# Shaping a nanobody against an XisI family protein

We began with a 126-residue nanobody modelled against an element excision factor XisI family protein from Thiotrichales, its binding loops resting mainly on the target's strands and loops.

Target: METSIVFYQRCIKQILNEYALLQTAQLTTELVFDDERGHYLVLWLGWNGHKRIHECAIHIDIINDKIVIQWNDTEELLEDSLLSLGVPKEHIIIGTIPPLLSASSHENNQTYSRAA

Starting nanobody: QVQLVESGGGLVQAGDSLRLSCAASGRTISDLTSAWFRQAPGKEREFVAAINLIGDRTYYADSVRGRFTISKDNAKNTVNLRMNSLKSEDTAIYYCAANVLPSLRRALDPERVDYWGQGTQVTVSS

A model of the two together, with the target as the first chain:
């Protein structure tokens, strides 16, 4: 029977390999998989004119038998992809959650006030 | 290098439609993530709409959702913003933005934009 870590590793690699098919004239997408330490990265590498591009697009760790999404600078819905592959929701930890795209999003505290 | 030139701004009445166009040169628009921002007098530049590198995902600020449509035209090498049901609150300078990274997070953040156009004025009167 496959261990949960081996299953999680396979799920992560499948998602990241599919993302790494994305290429432009300026960018290569590189994968860095470290099964021993549980680190899985997607890097954007290339050049914008004379500026070196070296950026982390996705960073996923396996820590204590859980998948931790440490960084996601892409449009991929990584949690949804992992859920659809059969990873239990309680084993997916969101390290950062980008805010929803809203130019006016703002939350005000509302004080409870009761006129008797 | 990438140059972005906006066109199509002007003075319109509330309720009118207007189409902005952003012509890219130096690079193919299909290699760029693109966005529109706007800046009203006395306010910070705010996100309006973004379109991903492939052109199959779009994002909108809540204030324009359902009224504005961003699109790419690869044949003309342009990014377009169709603005319907314009309101006085839409009065602003509209800026085209482009990024080489396929990052929607950068498309939303004016401090991380790689290339800006010069802007085109849209004025909506009642």
């Amino acid at each position: 029977m496959e261990t949960s870590i081996v299953f999680y590793q396979r799920c992560i690699k499948q998602i990241l390999n599919e993302y790494a098919l994305l290429q432009t004239a300026q960018l290569t997408t590189e994968l860095v998989f470290d099964d021993e330490r549980g680190h899985y990265l997607v890097l954007w590498l290339g050049w914008n004119g004379h500026k070196r591009i070296h950026e982390c697009a996705i960073h996923i760790d396996i820590i204590n038998d859980k998948i931790v999404i440490q960084w996601n600078d892409t449009e991929e819905l990584l949690e949804d992809s992992l859920l659809s592959l059969g990873v239990p929701k309680e084993h997916i930890i969101i390290g950062t959650i980008p805010p929803l795209l809203s130019a006016s999003s703002h939350e005000n505290n509302q004080t409870y006030s009761r006129a008797a | 290098q990438v140059q972005l030139v906006e066109s199509g701004g002007g003075l319109v009445q509330a309720g009118d439609s207007l189409r902005l166009s952003c012509a890219a040169s130096g690079r193919t628009i299909s290699d760029l993530t693109s966005a529109w921002f706007r800046q009203a007098p006395g306010k910070e530049r705010e996100f309006v709409a973004a379109i991903n590198l492939i052109g199959d995902r779009t994002y909108y600020a809540d204030s324009v959702r359902g009224r504005f449509t961003i699109s790419k035209d690869n044949a003309k090498n342009t990014v377009n913003l169709r603005m319907n049901s314009l309101k006085s609150e839409d009065t602003a300078i509209y800026y085209c933005a482009a990024n080489v990274l396929p990052s929607l997070r950068r498309a939303l953040d004016p401090e991380r934009v790689d290339y800006w156009g010069q802007g085109t004025q849209v004025t909506v009167s009642s």

Numbering runs sequentially along each chain, without an antibody scheme. In CDR3, Leu101, Pro102 and Ser103 gathered around target Trp44, while Arg105 and Arg106 paired with target Asp73 and Glu55. CDR1 reached target Gln26 and Asn48, and CDR2 met target Glu75. All structures and binding effects here were computed rather than measured, and may be mistaken.

## Step 1: L104I, R105K, A107L

Relative to the start, L104I, R105K and A107L made a better predicted binder, which became the parent sequence. Lys105 traded arginine's salt bridge with target Asp73 for hydrogen bonds to the target backbone at Asn72 and Thr74. As the pose shifted, the backbones of Ile104 and Lys105 bonded to target Glu75, while position 107 still made no steady contact. This network may have helped, though no replacement was isolated.

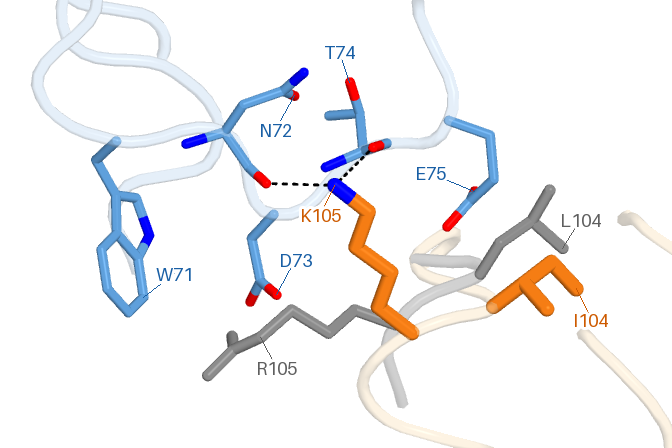
R105K and L104I beside target Trp71 through Glu75, with old side chains gray, new ones orange and target residues blue. In every panel, a dashed line is a polar contact in that particular model; the text counts only contacts that most of the models share.

## Step 2: D109N

We can label D109N affinity-neutral by prediction, and it was not kept. Neither aspartate nor asparagine at this CDR3 position steadily touched the target, so the charge presumably mattered little.

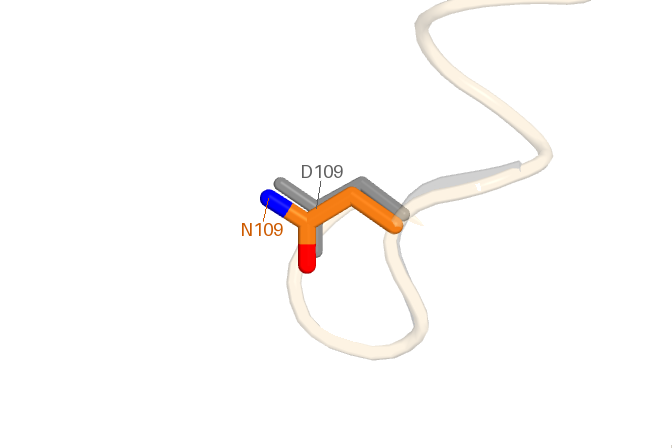
D109N, with no target residue near enough to draw.

## Step 3: R27N, D31S, I104Q

Our model estimated that R27N, D31S and I104Q diminished binding, so the parent sequence stood. Asn27 bonded to target Gln26 instead of Asn48, and Ser31 lost aspartate's contact with target Thr24. The pose moved, and the backbone bonds from binder positions 104 and 105 to target Glu75 disappeared, a plausible cost.

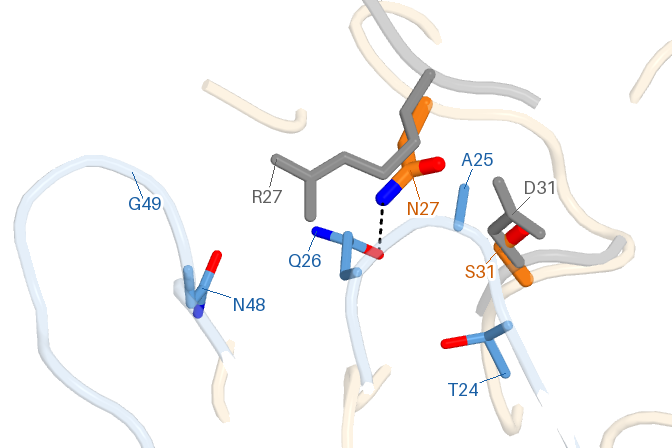
R27N and D31S near target Thr24, Ala25, Gln26 and Asn48.

## Step 4: L53I, S103Q, D114Q

L53I, S103Q and D114Q appeared detrimental to modelled binding and were dropped. Binder Ile53 added contact with target Thr24, and position 114 still only grazed target Asn48. Gln103 bonded to target Asp73 but lost serine's bond to its backbone, while binder Leu101 left target Trp44. Perhaps glutamine was too long here.

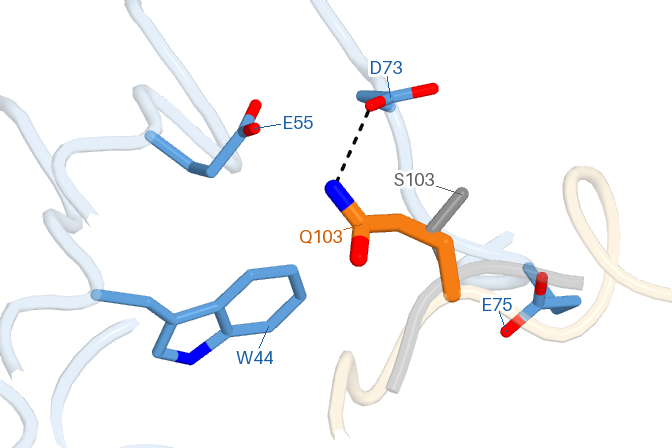
S103Q among target Trp44, Glu55, Asp73 and Glu75.

## Step 5: R27V, Y59H

With R27V and Y59H introduced, predicted affinity rose, giving a new parent sequence. Curiously, both removed contacts: Val27 lost the hydrogen bond to target Asn48, and His59 left target Glu75. Elsewhere, binder Arg57 bonded to that glutamate's backbone, and Val100 and Leu101 settled against target Gln26 and Glu55. Any benefit may have been indirect.

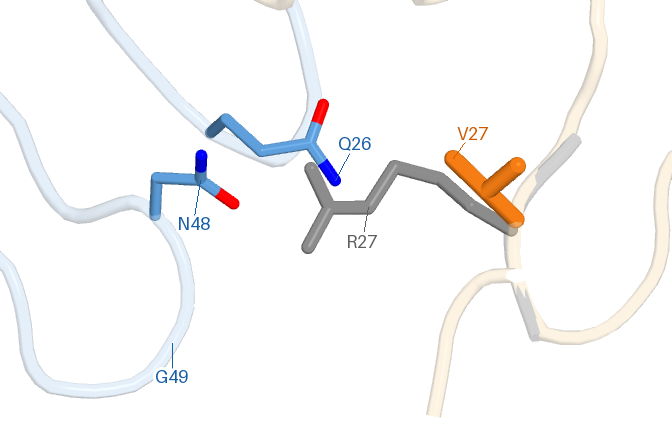
R27V beside target Gln26, Asn48 and Gly49.

## Step 6: D31H, P102I, K105R

The D31H, P102I and K105R variant probably bound far less strongly, by our predictions, and was discarded. Previously, Asp31 had touched target Thr24, Pro102 had nestled against target Leu22, Leu27 and Trp44, and Lys105 had bonded to the target backbone. The variant could not be placed reliably, leaving the cause unresolved.

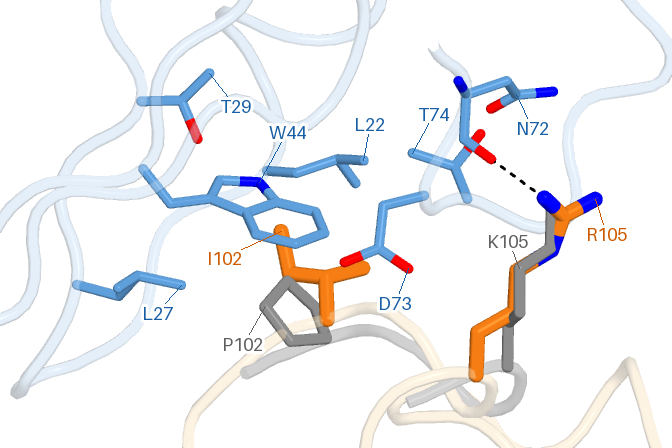
P102I and K105R with target Leu22, Leu27, Trp44 and Asp73.

## Step 7: L101G, P102G

Compared with the parent sequence, L101G and P102G made a far poorer predicted binder, and neither stayed. No trustworthy pose emerged. Glycines removed two nonpolar side chains that had covered target Trp44 and probably loosened a loop that proline had stiffened.

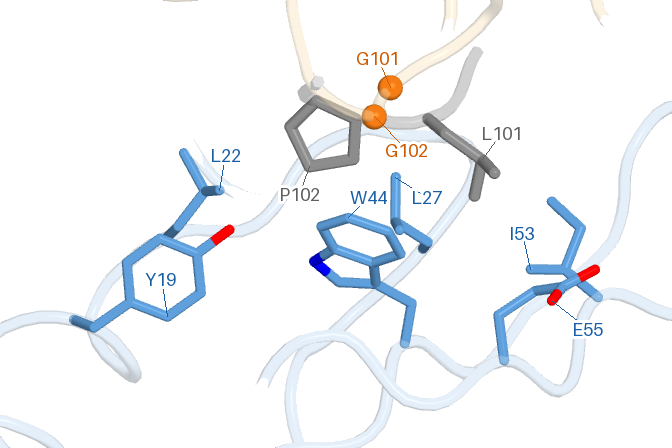
L101G and P102G laid onto the earlier pose, near target Leu22, Leu27, Trp44 and Glu55.

## Step 8: S103F

The computed verdict on S103F was strongly affinity-reducing, and serine remained. Phenylalanine touched target Tyr19, Trp44, Thr74 and Glu75, but had no hydroxyl to bond with the backbone of target Asp73. As in step 4, this site seemed to prefer something small and polar.

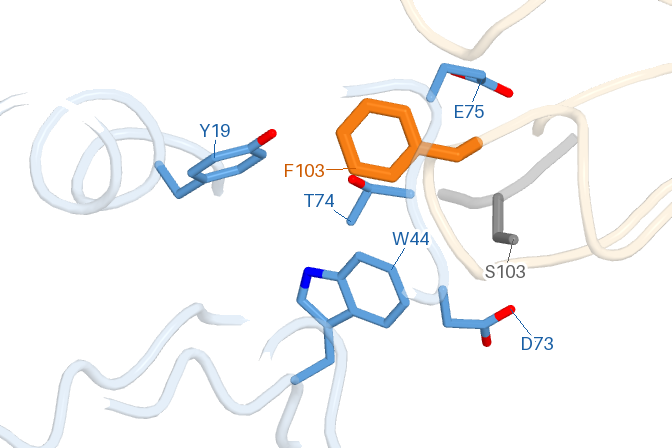
S103F among target Tyr19, Trp44, Asp73, Thr74 and Glu75.

## Step 9: K105L

Our model estimated that K105L weakened binding, so lysine stayed. Leucine still leaned on target Asp73, but the hydrogen bonds to target Asn72 and Glu75 vanished. A hydrocarbon apparently could not replace a charged amino group beside this acidic stretch.

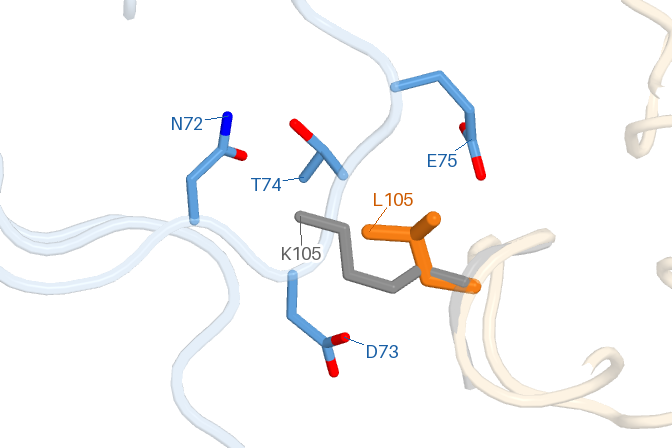
K105L beside target Asn72 through Glu75.

## Step 10: L53R, V100L, R106G

L53R, V100L and R106G looked severely detrimental to predicted binding and were set aside. Arg53 still touched target Leu22, and Leu100 added target Ile53. Gly106, however, surrendered arginine's salt bridges to target Glu55 and Asp73. New bridges elsewhere apparently did not compensate.

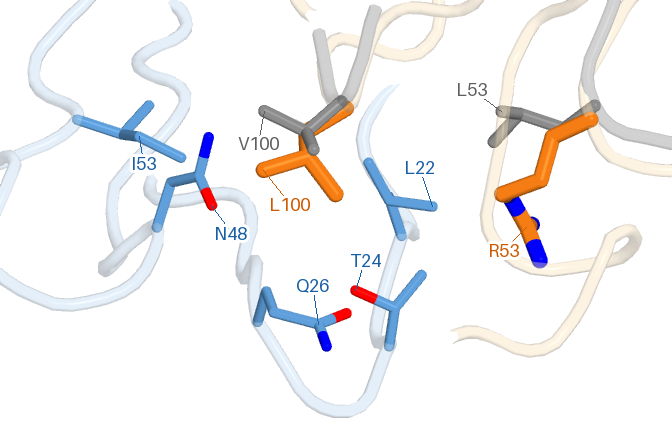
V100L and L53R near target Leu22, Gln26, Asn48 and Ile53.

## Step 11: V100S, D114S, Y115R

With V100S, D114S and Y115R in place, computed affinity fell sharply, and the parent sequence stood. Ser100 bonded to target Gln26 but lost valine's packing against target Asn48. Ser114 lost a glancing contact with that asparagine, while Arg115 kept tyrosine's hydrogen bond to it. Lost nonpolar packing may explain part of the fall.

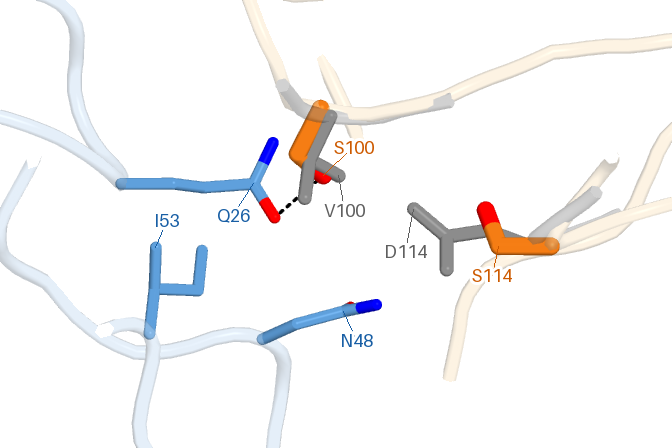
V100S and D114S near target Gln26, Asn48 and Ile53.

## Step 12: P102L, Y115F

The P102L and Y115F variant was expected to bind far less strongly and was not retained. Leu102 touched the same hydrophobic target residues as proline, but lacked its backbone-constraining ring. Phe115 lacked the hydroxyl for bonding to target Asn48. Either loss could have mattered.

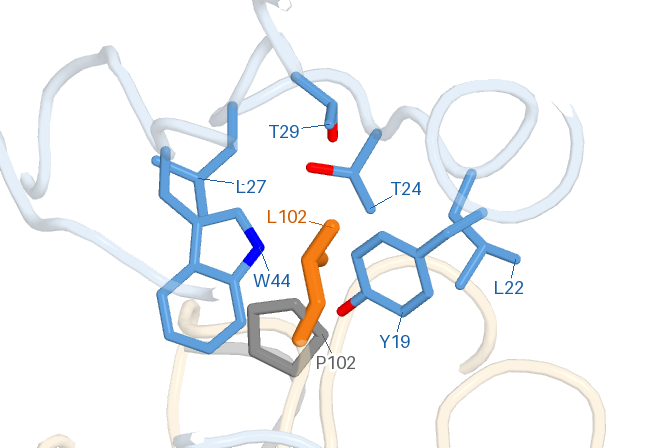
P102L against target Leu22, Leu27 and Trp44.

## Step 13: V100L, D114N

Against the parent sequence, V100L and D114N made a poorer modelled binder and were dropped. Leu100 kept valine's contacts and added target Ile53, while Asn114, like aspartate, merely brushed target Asn48. The contacts did not explain this decline.

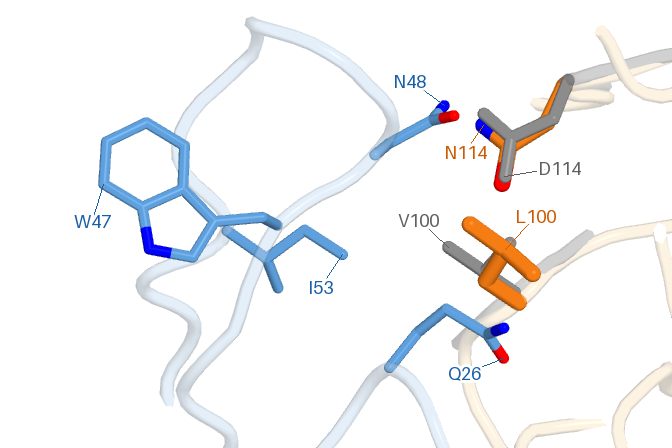
V100L and D114N beside target Gln26, Trp47, Asn48 and Ile53.

## Step 14: V27Y

The prediction marked V27Y as affinity-enhancing, and it entered the parent sequence. Valine had scarcely reached target Gln26. Tyrosine lay against it and hydrogen-bonded to target Asn48 and the backbone of target Gly49. Its ring and hydroxyl seemed to give CDR1 both surface and reach along this polar edge.

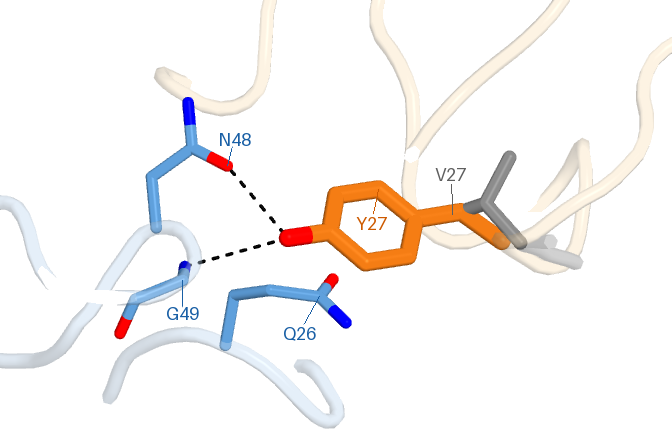
V27Y beside target Gln26, Asn48 and Gly49.

## Step 15: T33V, I54D, D109N

Our model estimated that T33V, I54D and D109N left binding essentially unchanged, and none was kept. These positions, one in each CDR, made no steady target contact before or after, which probably explained their tolerance.

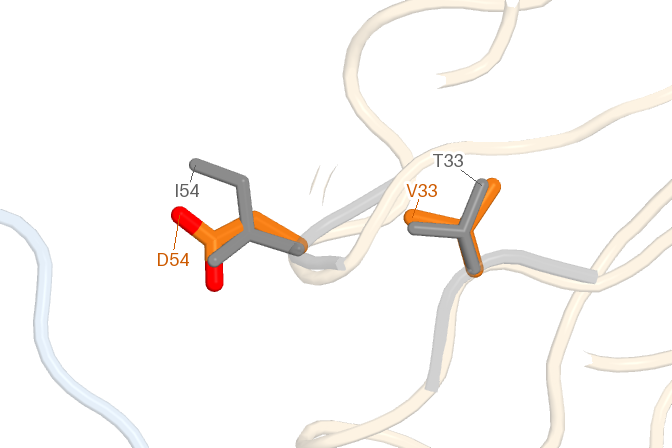
T33V and I54D, with no target residue near enough to draw.

## Step 16: Y27R, L53N, Y115R

Y27R, L53N and Y115R appeared highly detrimental to modelled binding and were discarded. Arg27 retained only the bond to target Asn48, polar Asn53 left target Leu22, and Arg115 lost steady contact. Binder Pro102 also slipped off target Leu22, suggesting that the damage reached the hydrophobic center.

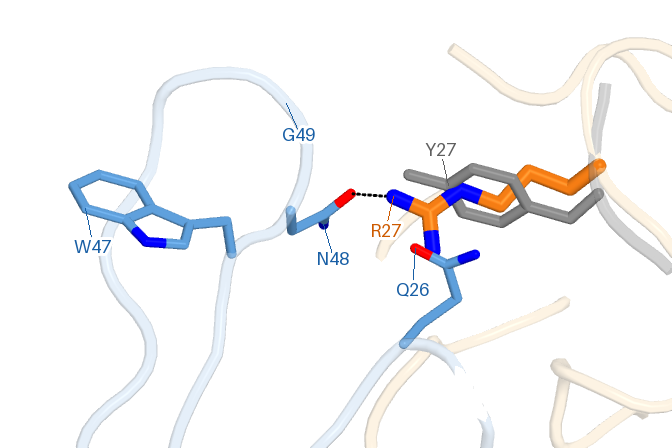
Y27R near target Gln26, Trp47, Asn48 and Gly49.

## What this target wanted

The best design came from step 14 and was predicted to bind far better than the start. It carried R27Y, Y59H, L104I, R105K and A107L.

Final nanobody: QVQLVESGGGLVQAGDSLRLSCAASGYTISDLTSAWFRQAPGKEREFVAAINLIGDRTHYADSVRGRFTISKDNAKNTVNLRMNSLKSEDTAIYYCAANVLPSIKRLLDPERVDYWGQGTQVTVSS

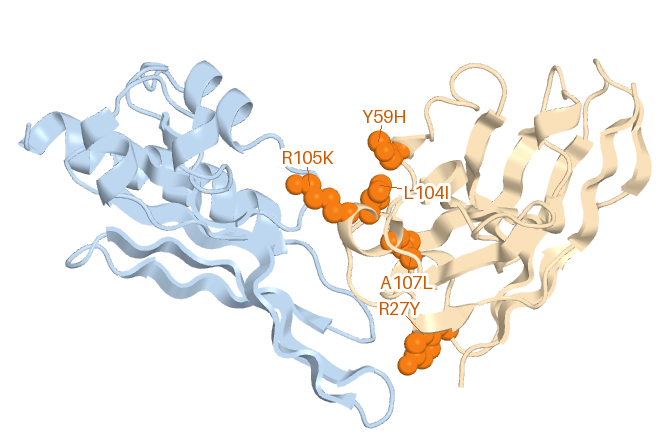
The final complex, target pale blue and binder pale orange, with side chains that differ from the start as orange spheres.

So what can we take away? The predictions favored an interface carried by CDR3, with nonpolar Leu101 and rigid Pro102 against target Trp44, and small Ser103 bonding to the backbone of target Asp73. Beside them, they favored Ile104 against target Glu75, Lys105 bonding to the target backbone, and positive Arg106 bridging target Glu55 and Asp73. Around target Gln26 and Asn48, they favored compact Val100 and the hydroxyl-bearing rings of Tyr27 and Tyr115.

Single replacements supported the preferences at binder positions 27, 103 and 105, while the others rested on grouped changes. The predictions argued against bulk at 103, a plain hydrocarbon at 105, glycines in the contacting loop and replacing Pro102, even where a variant gained new contacts.